The target is a DUF5004 domain-containing protein from Paraflavitalea, possibly a single domain of the full protein. Its binding site combines strands and short helices with loops rich in aromatic residues and proline.

Target sequence: MKTIPFLTILLIAGLLFTGCRPDGYEPIGNANDNITAISGAWKLTKVTQTDAESQRKGFPYAVEDITTLFNYASLQLTFNLASGAPSTFTINNGSAPPITGITSGTWSVDDIKTPKTISLKNGAITEAMTLGSYPNSVNGKLKVKVTRTDVATNKLLIVYDYEFSR

Starting design, a 74-residue minibinder: MKVEVEYEGETLTFYAKRGRVLSYVDGYLDSSEEFDGLEDPTPEQFYKAIKKYLKSIGVSSKEIEKIMKEIKKQ

All structures and binding outcomes here are computed from modelled interfaces, not measured. Each variant is made from the parent sequence, the best design so far, and compared with it.

Against the target, the Arg18→Ile/Gly19→Ala form is predicted to perform far worse than the parent sequence. In the parent, the binder's loop residue Arg18 rests on target Tyr61 and forms a salt bridge with Glu64, while Gly19 grazes target Phe59. The variant cannot be placed reliably. Lost charge pairing or a less flexible loop could be responsible.

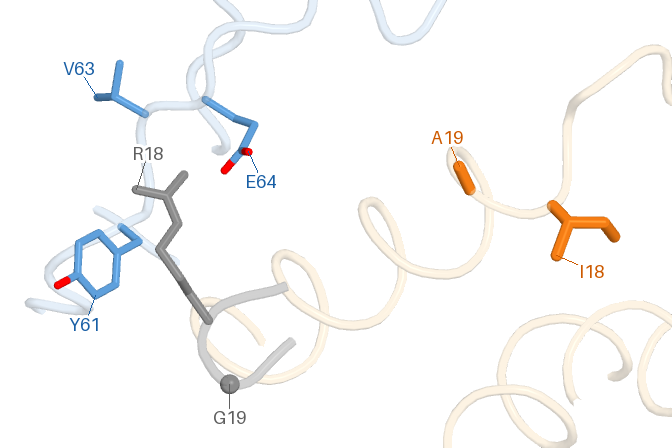
Arg18→Ile/Gly19→Ala laid onto the parent's pose near target Tyr61, Val63 and Glu64, with old side chains gray, new ones orange and target residues blue. Each close-up shows one of several predicted models, with close polar atoms joined by dashes; the description keeps to bonds found in a majority of the models.

Predicted binding with Gly27→Tyr worsens sharply. This binder loop glycine lies just within reach of target Phe70, Tyr72 and Pro97. With tyrosine, no dependable complex emerges, perhaps because the ring has no room or the loop needs glycine's backbone freedom.

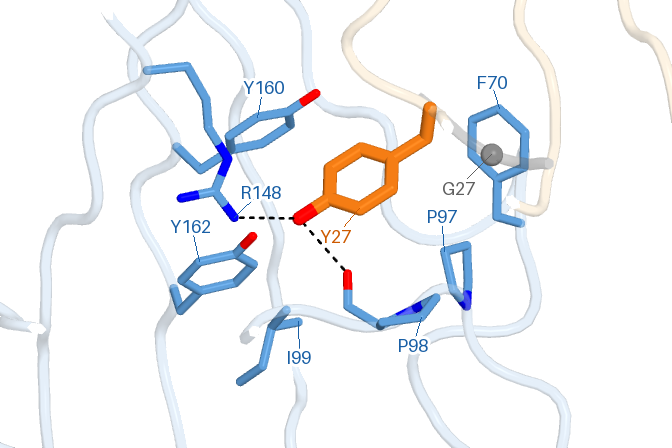
Gly27→Tyr near target Phe70, Pro97, Pro98 and Tyr160.

Mutant Lys52→Glu; predicted target binding is about the same. Neither side chain at this position in the binder's first helix makes lasting contact with the target, which probably explains why charge reversal is tolerated. The parent keeps lysine.

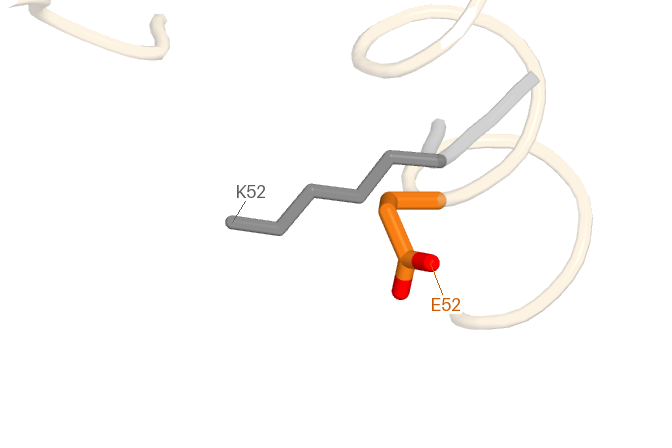
Lys52→Glu, with no target residue close enough to draw.

For the Leu29→Tyr variant, the modelled interface binds better. On the binder's fourth strand, leucine packs against target Gln49, Asp51 and Ile158. Tyrosine retains that packing, hydrogen-bonds to Asp51 and adds backbone hydrogen bonds with target Arg148 and Tyr160, although binder Ser32 loses its bond to Asp51. A ring with a polar tip appears to suit this partly greasy, partly charged patch. Tyr29 is carried forward.

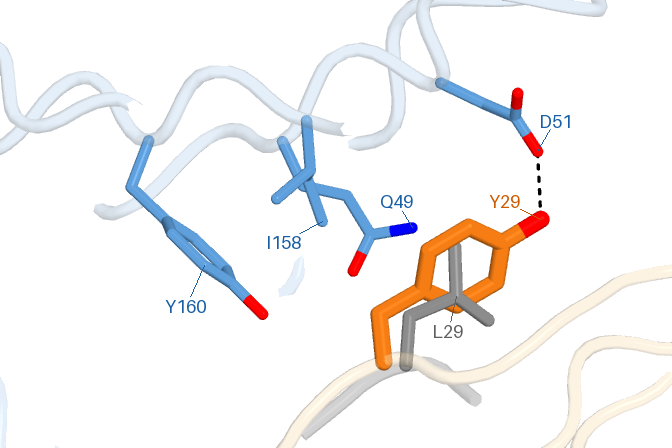
Leu29→Tyr with target Gln49, Asp51, Ile158 and Tyr160.

In our computational screen, Lys17→Asn/Leu22→Met is predicted to strengthen binding. The old residues, on the binder's second and third strands, only brush target Glu64. Now Asn17 hydrogen-bonds to it and the flexible Met22 packs against it. Binder Arg20 also trades its bond to target Ser54 for packing on Ala62. Closer engagement of Glu64 may explain the gain, though neither change is tested alone. Both join the parent sequence.

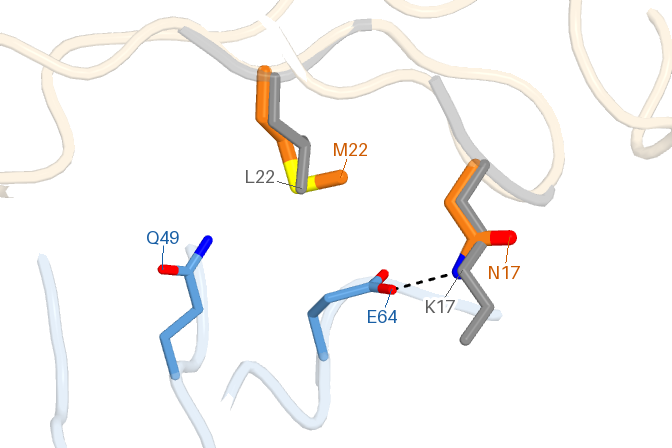
Lys17→Asn/Leu22→Met with target Gln49 and Glu64.

Next is Glu34→Phe. Predicted affinity for the target: improved. The glutamate, on the binder's fourth strand, hydrogen-bonds to target Ser54, pairs with Lys57 and touches Phe59. Phenylalanine gives up the polar bonds but lies across all three and Glu53. Binder Arg20 regains its links to target Asp51 and Ser54, while its Ala62 contact and Tyr29's packing on target Gln49 lapse. Covering this helix seems worth more than an exposed salt bridge. Phe34 is kept.

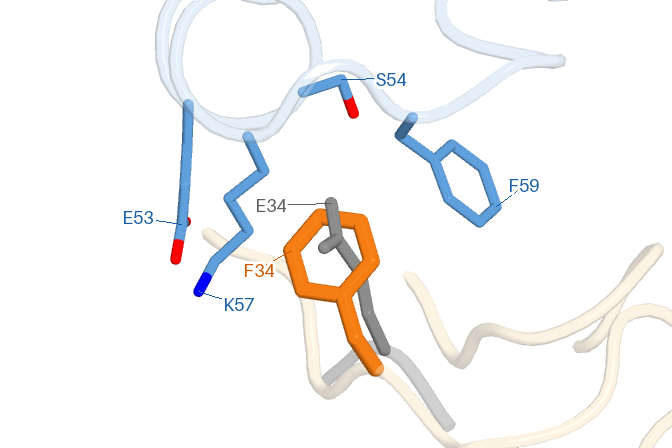
Glu34→Phe with target Glu53, Ser54, Lys57 and Phe59.

Against the target, the Lys2→His form is predicted to perform on a par with the parent sequence. On the binder's first strand, lysine packs against target Leu69 and hydrogen-bonds to its backbone. Histidine keeps only the packing, suggesting that the bond contributes little. Lys2 stays.

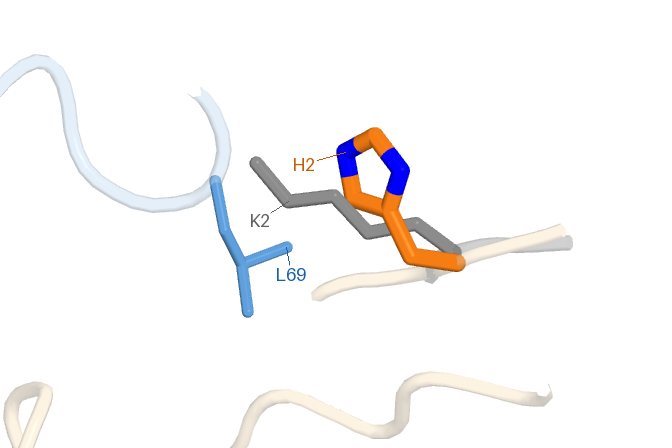
Lys2→His with target Leu69.

Computed binding with Lys2→Arg/Arg18→Asp worsens greatly. No trustworthy pose remains in which to follow the old contacts with target Leu69, Tyr61 and Glu64. Arginine preserves the charge at binder position 2, whereas aspartate would put a negative charge near target Glu64. That makes position 18 the likelier cause, though the pair cannot be separated.

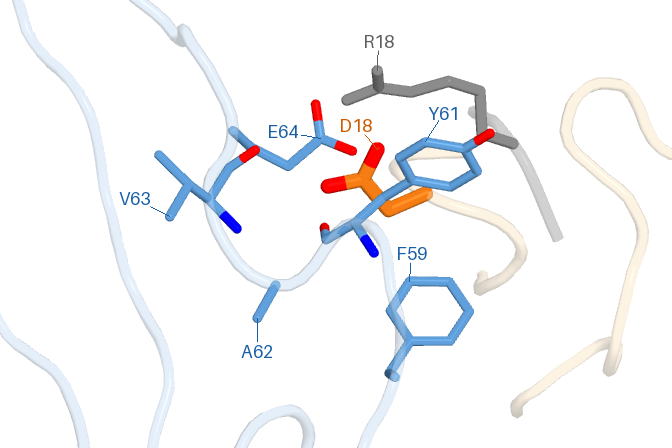
Arg18→Asp laid onto the parent's pose near target Phe59, Tyr61 and Glu64.

Mutant Tyr15→Phe; target binding is essentially preserved in the prediction. The ring on the binder's second strand still packs against target Leu69 and now also meets Glu64. The hydroxyl looks dispensable, but removing it brings no clear gain, so Tyr15 remains.

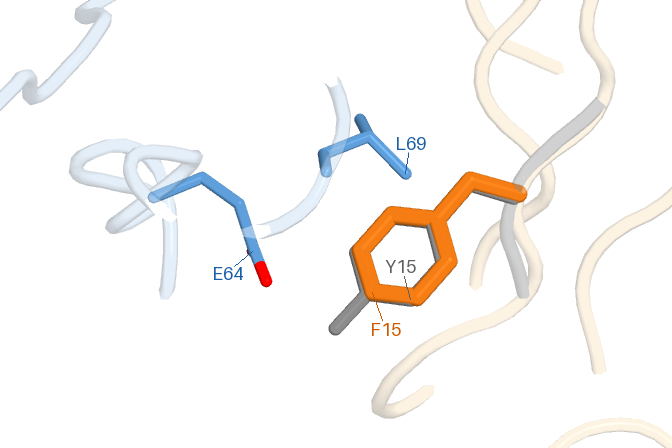
Tyr15→Phe with target Glu64 and Leu69.

For the Arg20→Val variant, the interface is predicted to bind far worse. From the binder's third strand, arginine forms a salt bridge with target Asp51, hydrogen-bonds to Ser54 and the Tyr61 backbone, and packs on Phe59. Short, nonpolar valine merely skims target Glu64. The binder shifts, and its Tyr28 and Tyr29 lose contacts with target Pro98, Asp51 and Tyr160. Arginine's reach and charged tip apparently anchor the whole arrangement.

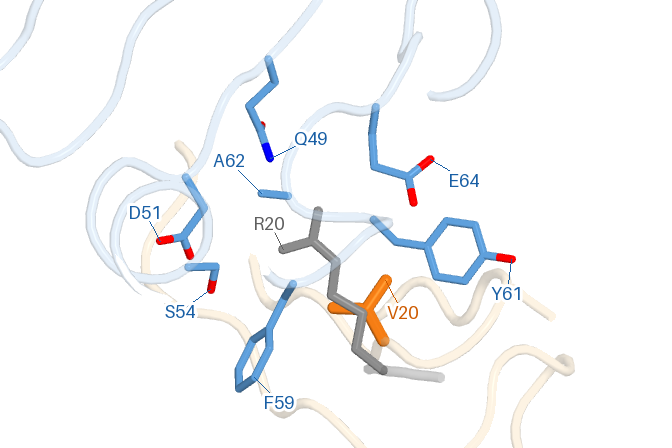
Arg20→Val with target Asp51, Ser54, Phe59, Tyr61 and Glu64.

In our computational screen, Met22→Leu/Phe34→Glu is predicted to weaken binding. Both changes restore starting residues. Leu22 has only glancing contact with target Glu64, and Glu34 reaches Ser54 and Phe59 but leaves Glu53 and Lys57 uncovered. Binder Tyr29 recovers its packing on target Gln49, but Arg20 loses its bonds to Asp51 and Ser54. This agrees with the earlier gain from Phe34, without isolating Met22's share.

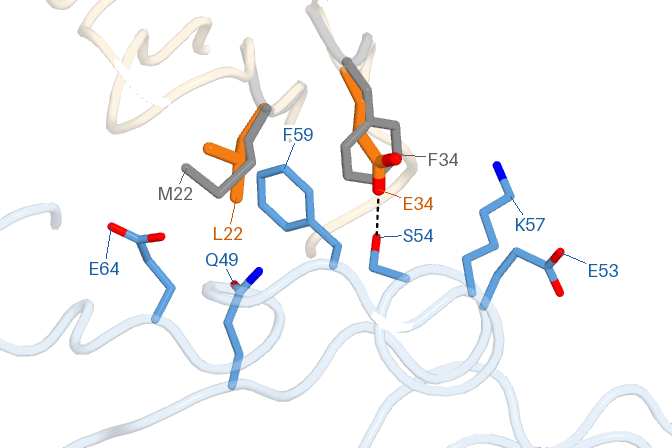
Met22→Leu/Phe34→Glu with target Glu53, Ser54, Lys57, Phe59 and Glu64.

Next is Ser32→Thr. Predicted affinity for the target: much worse. Serine, on the binder's fourth strand, scarcely meets target Glu53, whereas threonine makes a backbone hydrogen bond with it. However, binder Arg20 loses its salt bridge to target Asp51, and Met22 comes away from Glu64. The added methyl may disturb the fit, though the contacts do not fully explain so large a drop.

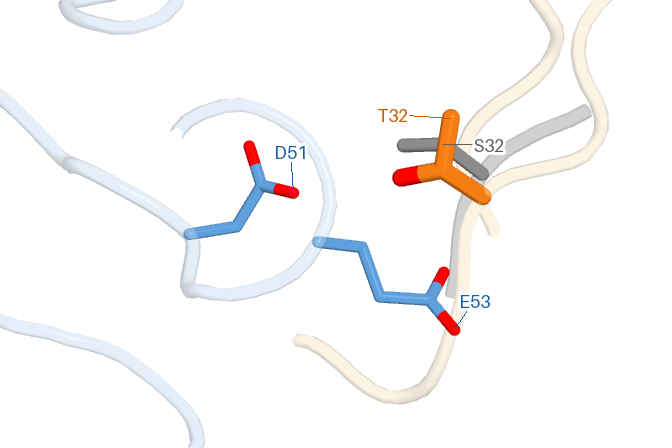
Ser32→Thr with target Asp51 and Glu53.

Against the target, the Tyr24→Phe form is predicted to perform far worse than the parent sequence. This ring on the binder's third strand keeps its packing on target Leu69 and Phe70 but loses both packing and a hydrogen bond with Gln49. Binder Arg20 turns to Gln49, leaving target Asp51, Ser54 and Phe59. New packing by binder Met22 on target Ile66, and Tyr29 on Gln49, does not compensate. The hydroxyl seems to organize the surrounding polar network.

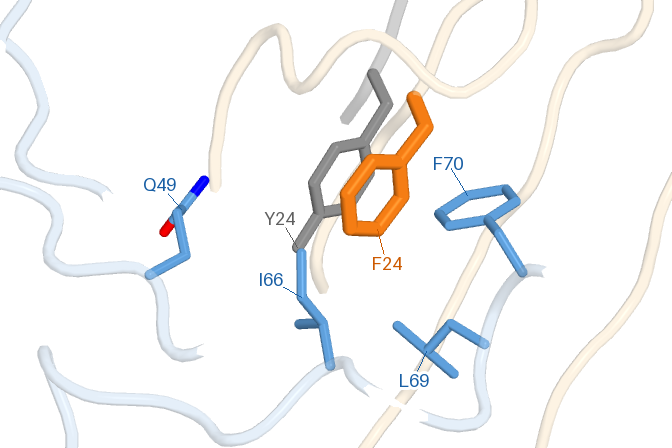
Tyr24→Phe with target Gln49, Ile66, Leu69 and Phe70.

Modelled binding with Tyr29→Leu/Phe34→Arg worsens markedly. Leu29 packs on target Gln49 and Ile158 but no longer engages Asp51. Arg34 pairs with Asp51, bonds to Ser54 and keeps Phe59, leaving Glu53 and Lys57. Binder Arg20 loses target Ser54 and Phe59, and binder Leu38 also loses Phe59, although Tyr28 gains packing on target Tyr160. A second arginine may compete with Arg20, but the variant also undoes two earlier gains.

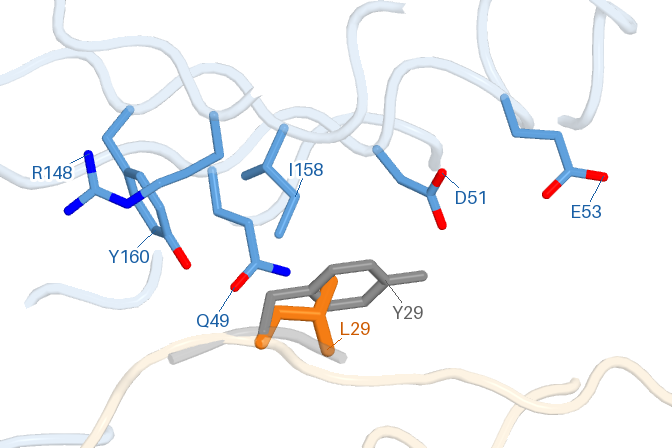
Tyr29→Leu with target Gln49, Asp51, Ile158 and Tyr160.

Mutant Tyr24→Asp; predicted target binding is greatly diminished, with no credible pose. Aspartate lacks the ring that covers target Leu69 and Phe70, is probably too short to reach Gln49, and would bring charge to a hydrophobic patch. Together with the phenylalanine result, this suggests the position needs a ring and a hydroxyl together.

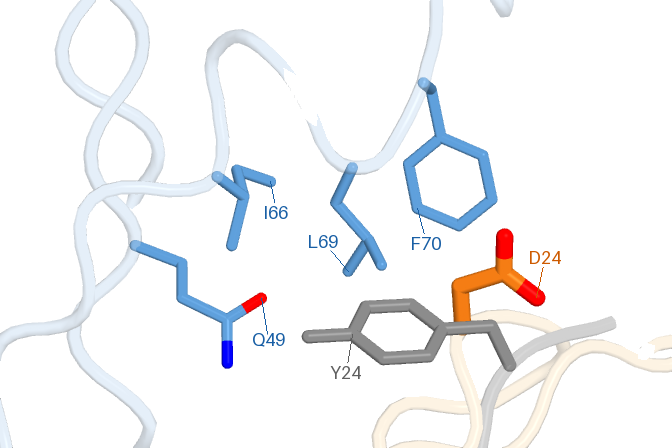
Tyr24→Asp laid onto the parent's pose near target Gln49, Leu69 and Phe70.

For the Arg18→Met/Tyr28→Trp variant, the computed interface binds much worse. Met18 still rests on target Tyr61 but cannot form the Glu64 salt bridge. On the binder's fourth strand, Trp28 keeps packing on target Pro98 and Arg148 and adds Ile99, but loses the hydrogen bond to the Pro98 backbone. Binder Met22 and Phe34 also lose target Glu64 and Lys57, respectively. Extra packing seems a poor exchange for these polar bonds, though either change could dominate.

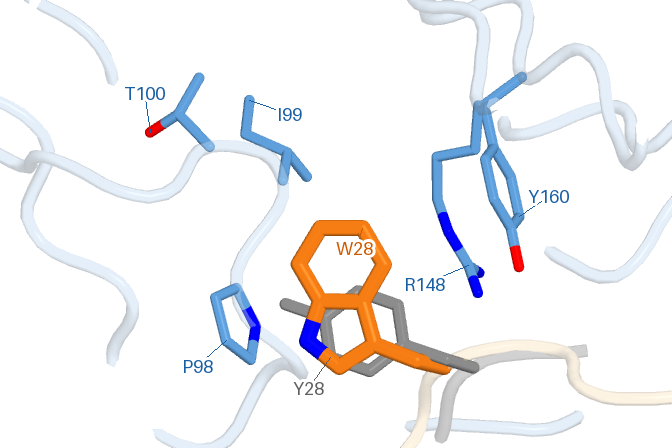
Tyr28→Trp with target Pro98, Ile99 and Arg148.

In our computational screen, Gly27→Leu is predicted to weaken binding severely. The loop glycine sits close to target Phe70, Tyr72, Pro97 and Tyr160, and with leucine the binder finds no reliable placement. As with tyrosine here, crowding or backbone strain is a plausible cause.

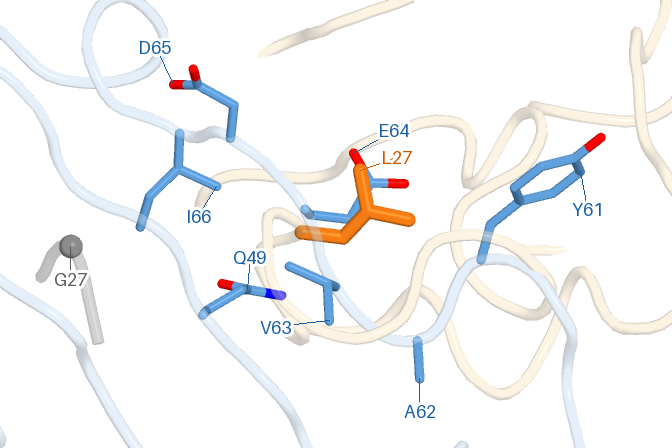
Gly27→Leu laid onto the parent's pose, with target Gln49, Tyr61, Glu64 and Ile66 among the residues drawn.

The best design overall carries Lys17→Asn/Leu22→Met/Leu29→Tyr/Glu34→Phe. It is predicted to bind far better than the starting design, and its interface is modelled with confidence.

Final sequence: MKVEVEYEGETLTFYANRGRVMSYVDGYYDSSEFFDGLEDPTPEQFYKAIKKYLKSIGVSSKEIEKIMKEIKKQ

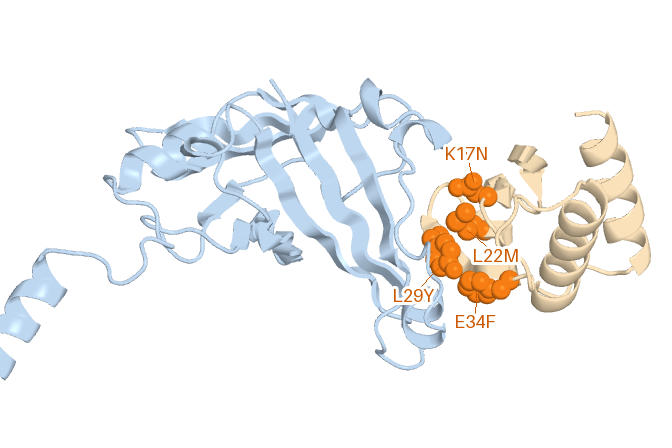
The final complex, with the target pale blue, the binder pale orange and side chains that differ from the start as orange spheres.

The predictions favor a binder with a polar core surrounded by aromatic packing. At that core, binder Arg20 reaches target Asp51, Ser54 and the Tyr61 backbone, while Tyr24 bonds to target Gln49 and covers Leu69 and Phe70. Binder position 29 favors tyrosine for target Asp51 and Ile158, and position 34 favors phenylalanine across target Glu53, Ser54, Lys57 and Phe59. On evidence from paired changes only, target Glu64 is best met by binder Arg18, Asn17 and Met22, and the Pro98 backbone by binder Tyr28. Binder Thr13 and Leu38 add packing on target Phe70 and the Phe59–Tyr61 loop, but go untested.

Binder positions 2, 15 and 52 tolerate the single changes tried. The predictions argue against bulky replacements for Gly27, threonine in place of Ser32, a short nonpolar residue at 20, and loss of the Tyr24 hydroxyl. They also suggest that a new contact is of little use when it displaces the network around Arg20.